# Exploring a minibinder for sarcosine oxidase subunit gamma

The target is sarcosine oxidase subunit gamma from Sphingomonadales.

Target sequence: MPDAPDMPGWCRFDTGLAVAKIHITGGADVPGRLAAALGIDTPAPNRFTGNDDIALAAIAPGEWLLTGSGESVTEAMRRAEGIEDATVLAIDLTHGRTALRLEGPEGRDWLAAFTPLDLRPERLPTGAAVRTRLADIGVFIARTGEAPAFLLIVDQSYASHLRHLLS

Starting binder: GYHTYELPVDKKKPEVKLPEYVYNITLTKKSDDEYTLEAVDGNGNIVRAELTKAQAEYIRDNYIVIVLYQN

The predicted pose of the binder on its target:
């Protein structure tokens, strides 16, 4: 792995970020019940919501990506698994994922060169969360700030490829 | 289970009504006035439509969209 001095100033790996996937099948009003169990607002399709501790992204029907500190994600997974009258599968993906944070126009411009996603704020507002492509890699992209700012999450098997795209 | 269905559109109008809950809306540009829309609805079914440029622009103005180019 290259040392930190080789990284552009507009990006950093978020090695402290815990990541989980929540799948729910069956039940009524599952998105609202999940959000209530976690103490956050319900994310609309391709949006994320959260609080100081966690974020929850609605990435596909019945499928959410959960991020935050390890303690907060573990507790949120336990709460999600307590939902009744539905089948809930919560999977800790922290060690199988690599998270990258991009900041500012330089990070946006780099990202725009590799994704088919339109990154203009009127097309991808803060709170948007989409599973799409970064070059030939599957990626989760969330717009986290107006400055702009983005969170990217890829499968760990692509971590070296991602580092090459940054160099 | 899923199925794929064609969304009826009125080509005389730029406004395109999608299902209430849709994920991962993708527009593929085929030519100057020909786009294919694909998305996943709230039940997991694939919705497709053939759109004019004006309709594709309406979708881009109102939804988060992935845009692909064909050929």
């Amino acid at each position: 792995m290259p040392d930190a001095p080789d990284m552009p100033g507009w990006c950093r790996f978020d090695t402290g970020l815990a990541v989980a996937k929540i799948h729910i099948t069956g039940g009524a009003d599952v998105p609202g019940r999940l959000a209530a169990a976690l103490g956050i607002d319900t994310p609309a399709p391709n949006r994320f919501t959260g609080n100081d501790d966690i974020a929850l992204a609605a990435i596909a029907p019945g499928e959410w990506l959960l991020t935050g500190s390890g303690e907060s994600v573990t507790e949120a997974m336990r709460r999600a698994e307590g939902i009744e009258d539905a089948t809930v599968l919560a999977i800790d993906l922290t060690h199988g994922r690599t998270a990258l944070r991009l900041e500012g126009p330089e990070g946006r411009d780099w990202l725009a060169a590799f994704t088919p996603l339109d990154l203009r704020p009127e097309r991808l507002p803060t709170g948007a969360a989409v599973r799409t492509r970064l070059a030939d890699i599957g990626v989760f992209i969330a717009r986290t700030g107006e400055a702009p700012a983005f969170l990217l999450i890829v499968d760990q098997s692509y971590a070296s490829h991602l580092r090459h795209l940054l160099s | 289970g899923y199925h794929t269905y064609e969304l009826p559109v009125d080509k005389k109008k730029p406004e395109v009504k999608l299902p209430e809950y849709v994920y991962n809306i993708t527009l593929t540009k085929k030519s100057d006035d020909e786009y294919t829309l694909e998305a996943v609805d709230g039940n997991g079914n694939i919705v497709r439509a053939e759109l004019t440029k004006a309709q594709a622009e309406y979708i881009r103005d109102n939804y988060i969209v992935i845009v692909l180019y064909q050929n």

All structures and outcomes here are computed predictions, plausible but untested by experiment.

## 1. N24I/G42E/R60D/I66F

In the starting binder, our first reference, Asn24 hydrogen-bonds to target Asn46 and Ile59, Gly42 grazes Pro61, Arg60 pairs with Asp118, and Ile66 rests against Pro116, Val130 and Thr132. What happens when all four change?

The swaps are predicted to destabilize the complex greatly, leaving no reliable pose. Lost polar contacts may contribute, but no single swap can be blamed.

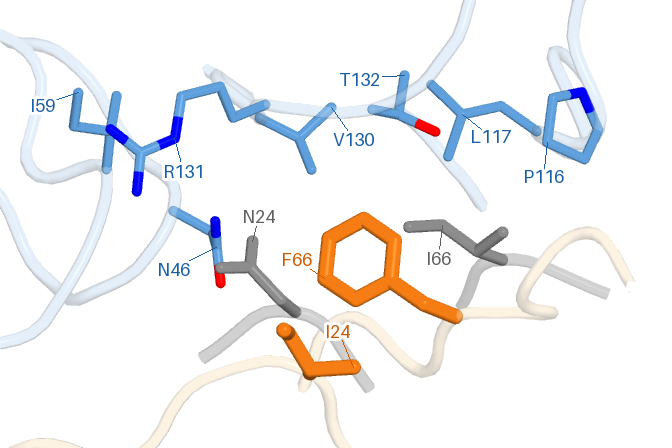
I66F and N24I near target Pro116 and Asn46, with old side chains gray, new ones orange and target residues blue. Each close-up shows one of several predicted models, with close polar atoms joined by dashes; some don't hold up in repeat predictions, and the text doesn't count them.

## 2. D41P/G44Q/D61L/I64T

Binder Asp41 and Gly44 brush target Pro61, Asp61 forms a salt bridge with target Arg123, and Ile64 meets target Arg47, Leu124, Pro125 and Ala128. How does this round fare?

It is expected to hurt. The binder's placement becomes uncertain, perhaps because proline disturbs a strand or leucine cannot keep the bridge.

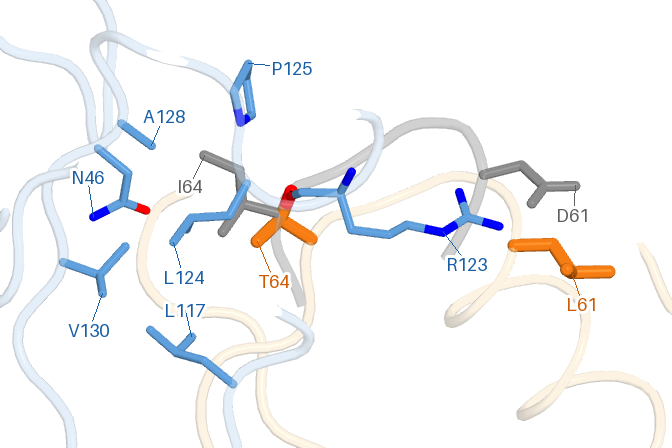
I64T and D61L near target Arg123, Leu124 and Ala128.

## 3. R60Y

On the binder's helix, Arg60 pairs with target Asp118 but lies near the positive Arg120 and Arg123. What does tyrosine do here?

Predicted stability hardly changes, so the reference stays. Tyr60 keeps a backbone hydrogen bond to target Arg123 and leans against it, while binder residues 66–68 lose their contacts with target Pro116. Reduced repulsion may offset the losses.

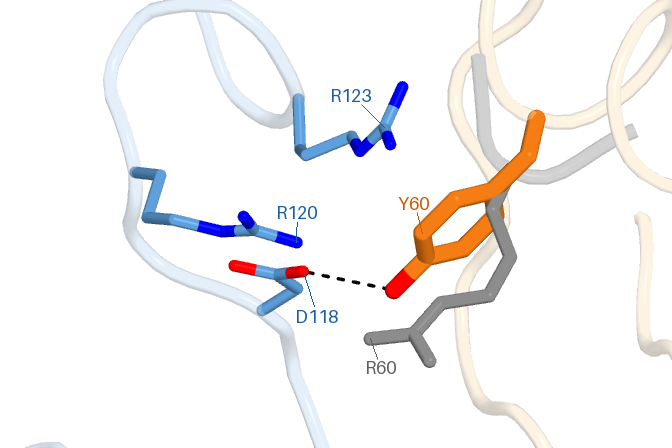
R60Y beside target Asp118, Arg120 and Arg123.

## 4. Y23S

Tyr23, in a binder loop, covers target Pro45 and the stretch from Ala58 to Pro61. How does serine compare?

This swap is predicted to destabilize the complex. No dependable pose emerges, and serine is probably too small to cover that nonpolar patch.

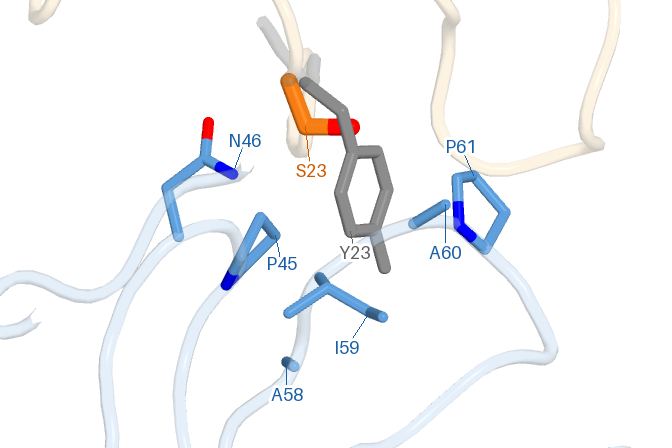
Y23S beside target Pro45 and Ala58 through Pro61.

## 5. Y23V/R60E/I64L

Binder Tyr23, Arg60 and Ile64 touch the target around Pro45, Asp118 and Leu124, respectively. What follows from swapping them together?

The combination is expected to hurt badly, with no clear docking position. Valine may cover too little surface, and glutamate may repel target Asp118.

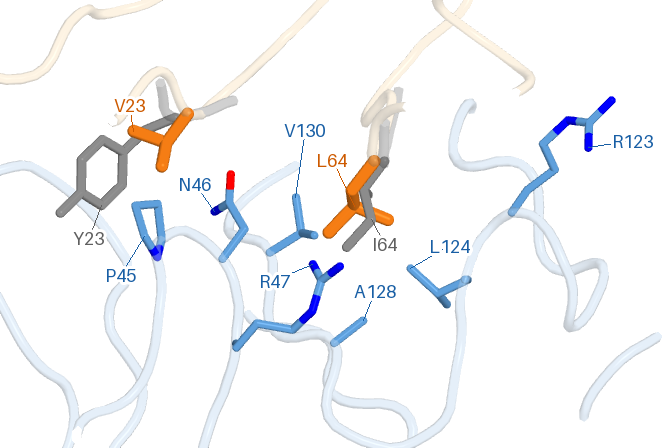
Y23V and I64L laid onto the earlier design's pose, near target Pro45 and Leu124.

## 6. V40E/I64V/L68Y

Binder strand residues Val40 and Leu68 lie against target Pro61 and Pro116, while loop residue Ile64 meets the target's Leu124 patch. What do these swaps bring?

They are predicted to destabilize the complex severely. The pose is unresolved, though placing a charge against nonpolar proline is one plausible cost.

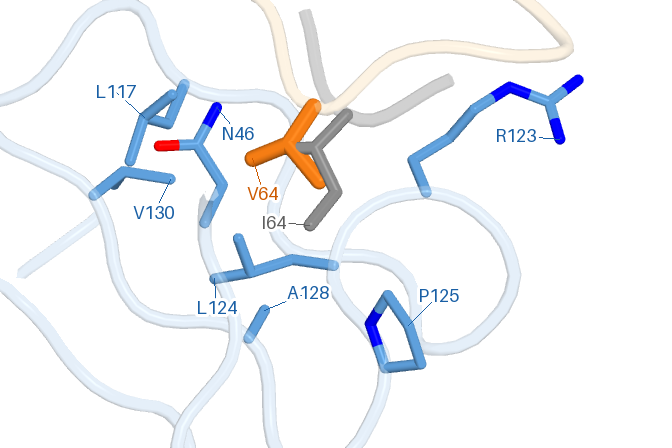
I64V near target Leu124, Pro125 and Ala128.

## 7. V22R

Binder loop residue Val22 only skims target Pro45 and Asn46. What is arginine's effect?

Arginine is expected to hurt considerably, and the binder has no settled placement. Valine's slight contacts do not explain this; added positive charge may suit this arginine-rich site poorly.

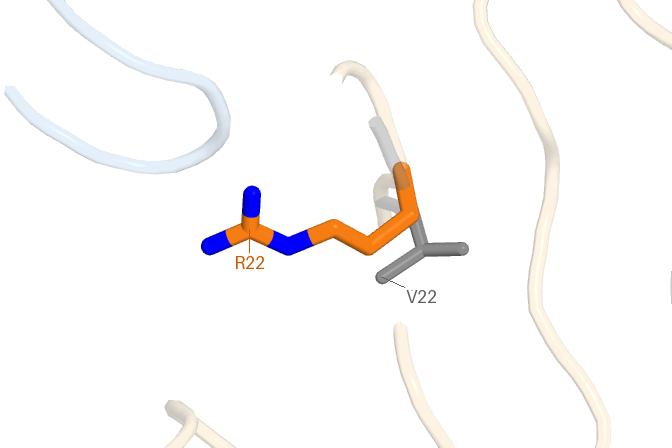
V22R, with no target residue close enough to draw.

## 8. N24L

The binder's loop residue Asn24 hydrogen-bonds to target Asn46 and the backbone of Ile59. How does similarly sized leucine fare?

It is predicted to destabilize the complex sharply. No reliable pose remains, probably because leucine's side chain cannot replace the amide's hydrogen bonds.

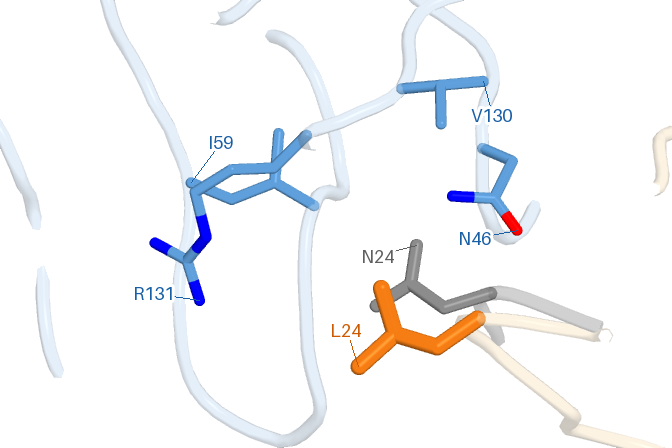
N24L near target Asn46, Ile59 and Arg131.

## 9. Y23M/V40F/I64D/L68R

Binder Tyr23 and Val40 share target Pro61, while Ile64 and Leu68 touch target Leu124 and Pro116. What if all four are replaced?

This round is expected to hurt greatly. Docking becomes uncertain, possibly because Tyr23's ring is gone and two nonpolar contacts become charged.

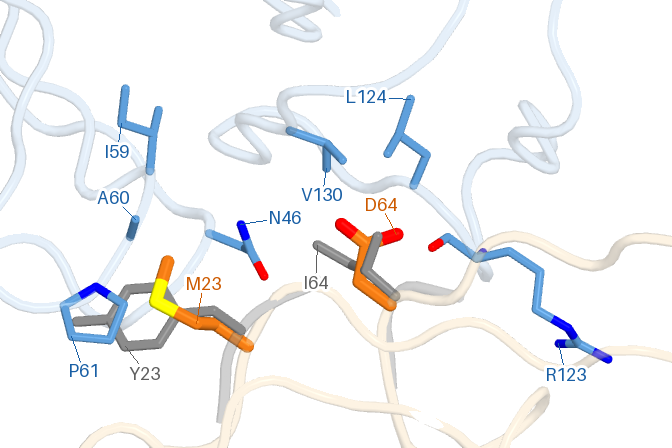
Y23M and I64D laid onto the earlier design's pose, near target Pro61 and Leu124.

## 10. I64Q

Binder Ile64 nestles among target Arg47, Leu124, Pro125 and Ala128. What does a polar side chain change?

It is expected to neither help nor hurt appreciably, and is not kept. Gln64 hydrogen-bonds to the backbone of target Asn46, while the neighboring binder strand gains some contacts and loses others, including its backbone bond to target Pro116. These changes may cancel.

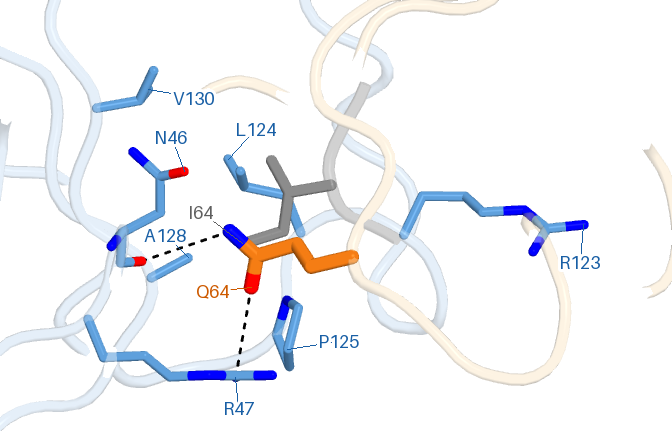
I64Q near target Asn46, Arg47 and Leu124.

## 11. I66T

On the binder's last strand, Ile66 contacts target Pro116, Val130 and Thr132. How does threonine compare?

Threonine is predicted to stabilize the complex, and this variant becomes the reference. Thr66 still touches Pro116 and now hydrogen-bonds to Thr132. It likely keeps a branched shape suited to strands while offering the target a polar partner.

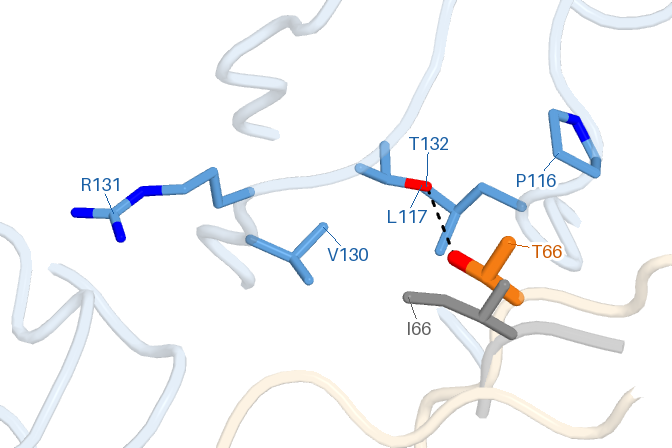
I66T beside target Pro116, Val130 and Thr132.

## 12. K11E/K17E/D61E

Binder loop residues Lys11 and Lys17 have no lasting target contact. In the current reference, Asp61 meets target Arg123 through packing, a salt bridge and a backbone hydrogen bond. What do three glutamates do?

Together they are expected to help, and all join the reference. Glu61 retains only the backbone bond and the other two make no steady contact, so contacts do not explain the gain. A more negative binder may better complement the site's arginines.

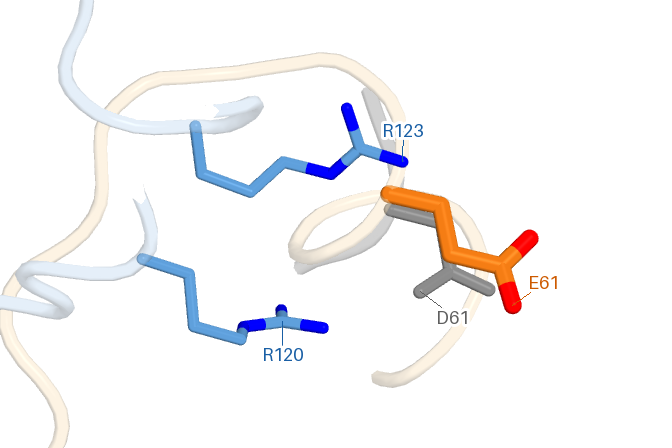
D61E beside target Arg120 and Arg123.

## 13. Y23F

Binder Tyr23 still spans target Pro45 and Ala58 through Pro61. What happens without its hydroxyl?

The swap is predicted to destabilize the complex strongly, leaving no trustworthy pose. A ring alone seems insufficient, although tyrosine's packing contacts do not reveal why the hydroxyl matters.

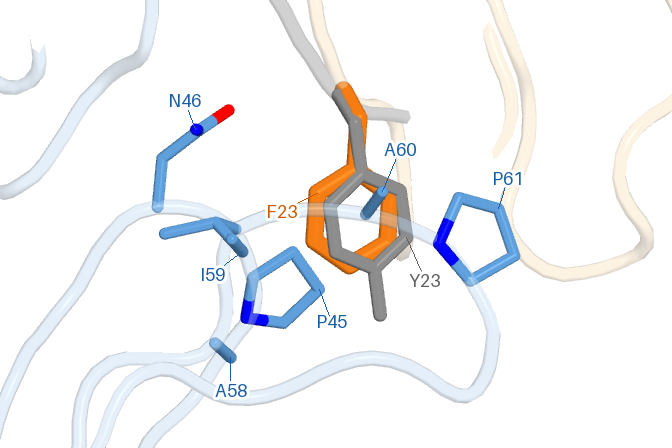
Y23F beside target Pro45, Ile59 and Pro61.

## 14. E61K

Glu61, on the binder's helix, makes a backbone hydrogen bond to target Arg123. What does reversing its charge do?

The reversal is expected to hurt badly. The binder cannot be placed with confidence, plausibly because nearby target arginines repel lysine.

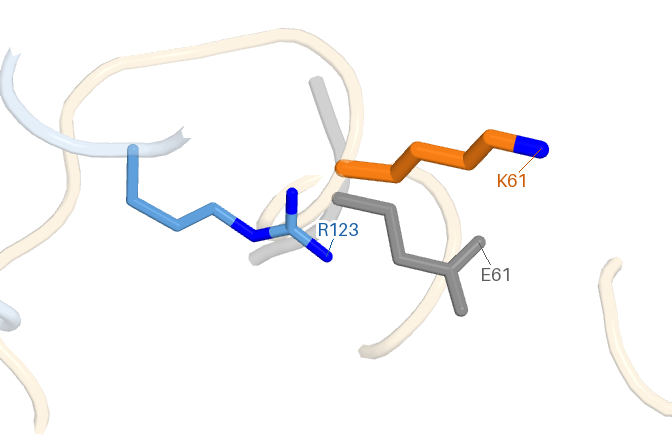
E61K beside target Arg123.

## 15. R60K

Binder Arg60 bridges to target Asp118, close to Arg120. How does another positive residue fare?

Lysine is predicted to destabilize the complex. It only grazes target Asp118, Arg120 and Arg123, and binder Ile64 loses contact with target Ala128. Unlike tyrosine earlier, it may give up the bridge without relieving the repulsion.

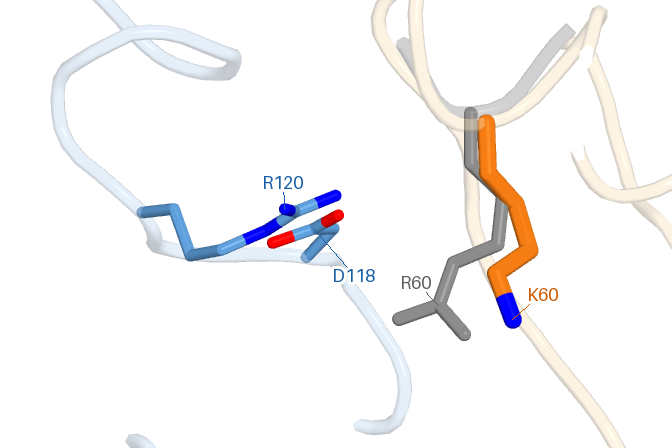
R60K beside target Asp118 and Arg120.

## 16. N24T/D41L/L68Y

Binder Asn24 hydrogen-bonds to target Asn46 and the backbones of Ile59 and Arg131. Binder Asp41 skims target Pro61, and Leu68 rests on target Pro116. What comes of changing all three?

The set is expected to hurt greatly. Leu41 still skims Pro61 and Tyr68 additionally reaches target Arg133, but Thr24 bonds only to Asn46. Threonine's shorter reach is a likely cost, though this round does not isolate it.

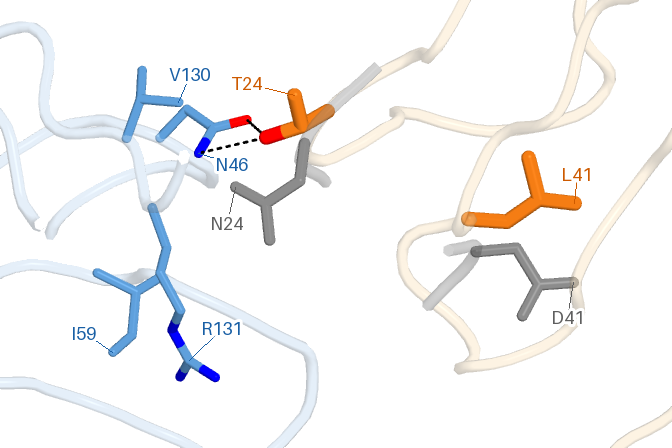
N24T and D41L, with target Asn46, Ile59 and Arg131.

## 17. Y23F/E61S/N62K/T66K

Binder Tyr23 covers the target's Pro45 patch, Glu61 bonds to target Arg123, Asn62 brushes it, and Thr66 bonds to target Thr132. How does this combination fare?

It is predicted to destabilize the complex severely, with no clear pose. Y23F was very costly alone, and added positive charge may compound that.

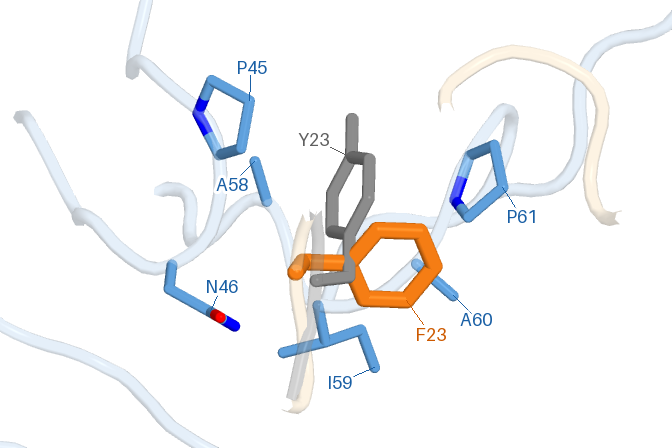
Y23F laid onto the earlier design's pose, near target Pro45 and Pro61.

## 18. V22I/Y23T/G42V/T66V

Binder Val22 and Gly42 lightly touch target Pro45 and Pro61, respectively, Tyr23 covers both, and Thr66 bonds to target Thr132. What do these branched replacements do?

They are expected to hurt substantially. Placement is uncertain, and losing Tyr23's ring and Thr66's hydroxyl could both contribute.

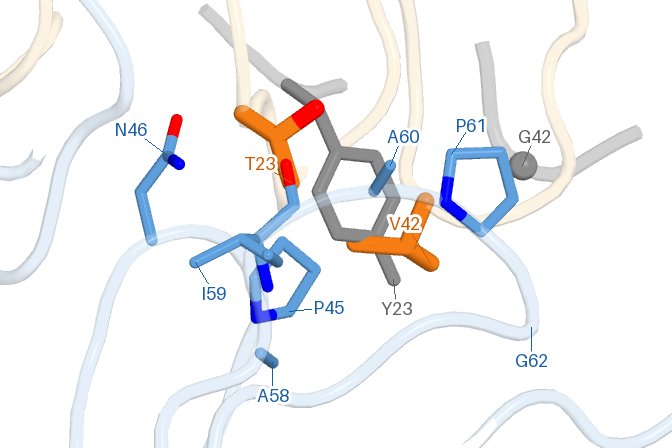
Y23T and G42V laid onto the earlier design's pose, near target Pro45 and Pro61.

## 19. K12E/Y21E/R60K/V67L

In the binder's loops, Lys12 has no steady partner and Tyr21 touches target Pro45. Binder Arg60 pairs with target Asp118, and Val67 bonds backbone to backbone with target Pro116. What is the combined effect?

The swaps are predicted to stabilize the complex, and all enter the reference. Glu21 and Leu67 preserve the old contacts, Glu12 remains unpaired, and Lys60 loses the bridge. Since R60K alone is unfavorable, the other swaps probably compensate, perhaps through added negative charge.

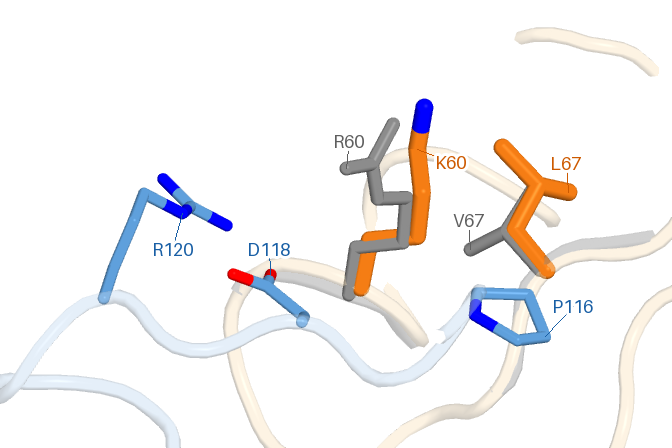
R60K and V67L near target Pro116, Asp118 and Arg120.

## What this target wants

The best design carries K11E/K12E/K17E/Y21E/R60K/D61E/I66T/V67L. It is predicted to form a far more stable complex than the starting binder, with a confidently modelled interface.

Final binder: GYHTYELPVDEEKPEVELPEEVYNITLTKKSDDEYTLEAVDGNGNIVRAELTKAQAEYIKENYIVTLLYQN

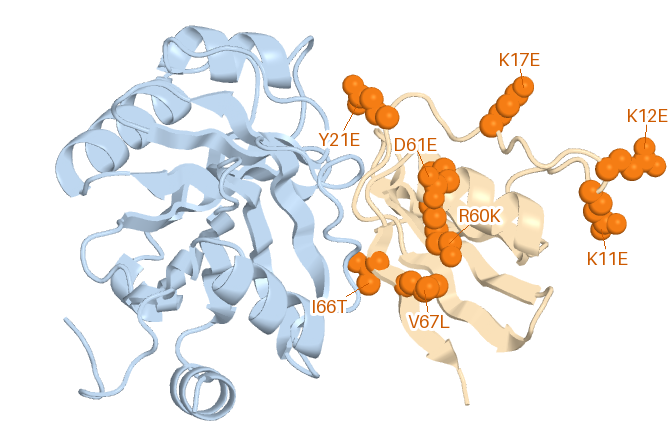
The final complex, with the target pale blue, the binder pale orange and side chains that differ from the start as orange spheres.

The predictions favor keeping binder Tyr23 over target Pro45 and Ala58 through Pro61, and binder Asn24 bonded to target Asn46, Ile59 and Arg131. Every variant replacing either fares worse, even with phenylalanine at 23. Binder Val40 adds nonpolar contact with target Pro61.

The binder's last strand supplies another anchor. Val65 and Leu67 make backbone bonds to target Asp118 and Pro116, and Leu68 rests on that proline. At binder position 66, the predictions favor a small, polar threonine that bonds to target Thr132.

They also appear to favor a more negative binder, although those gains come from grouped swaps. Binder Glu61 ends up in a salt bridge with target Arg120, while positions 60 and 64 tolerate tyrosine and glutamine, respectively. The changes to avoid, by these predictions, are positive charge at binder positions 22 or 61 and the loss of Tyr23 or Asn24.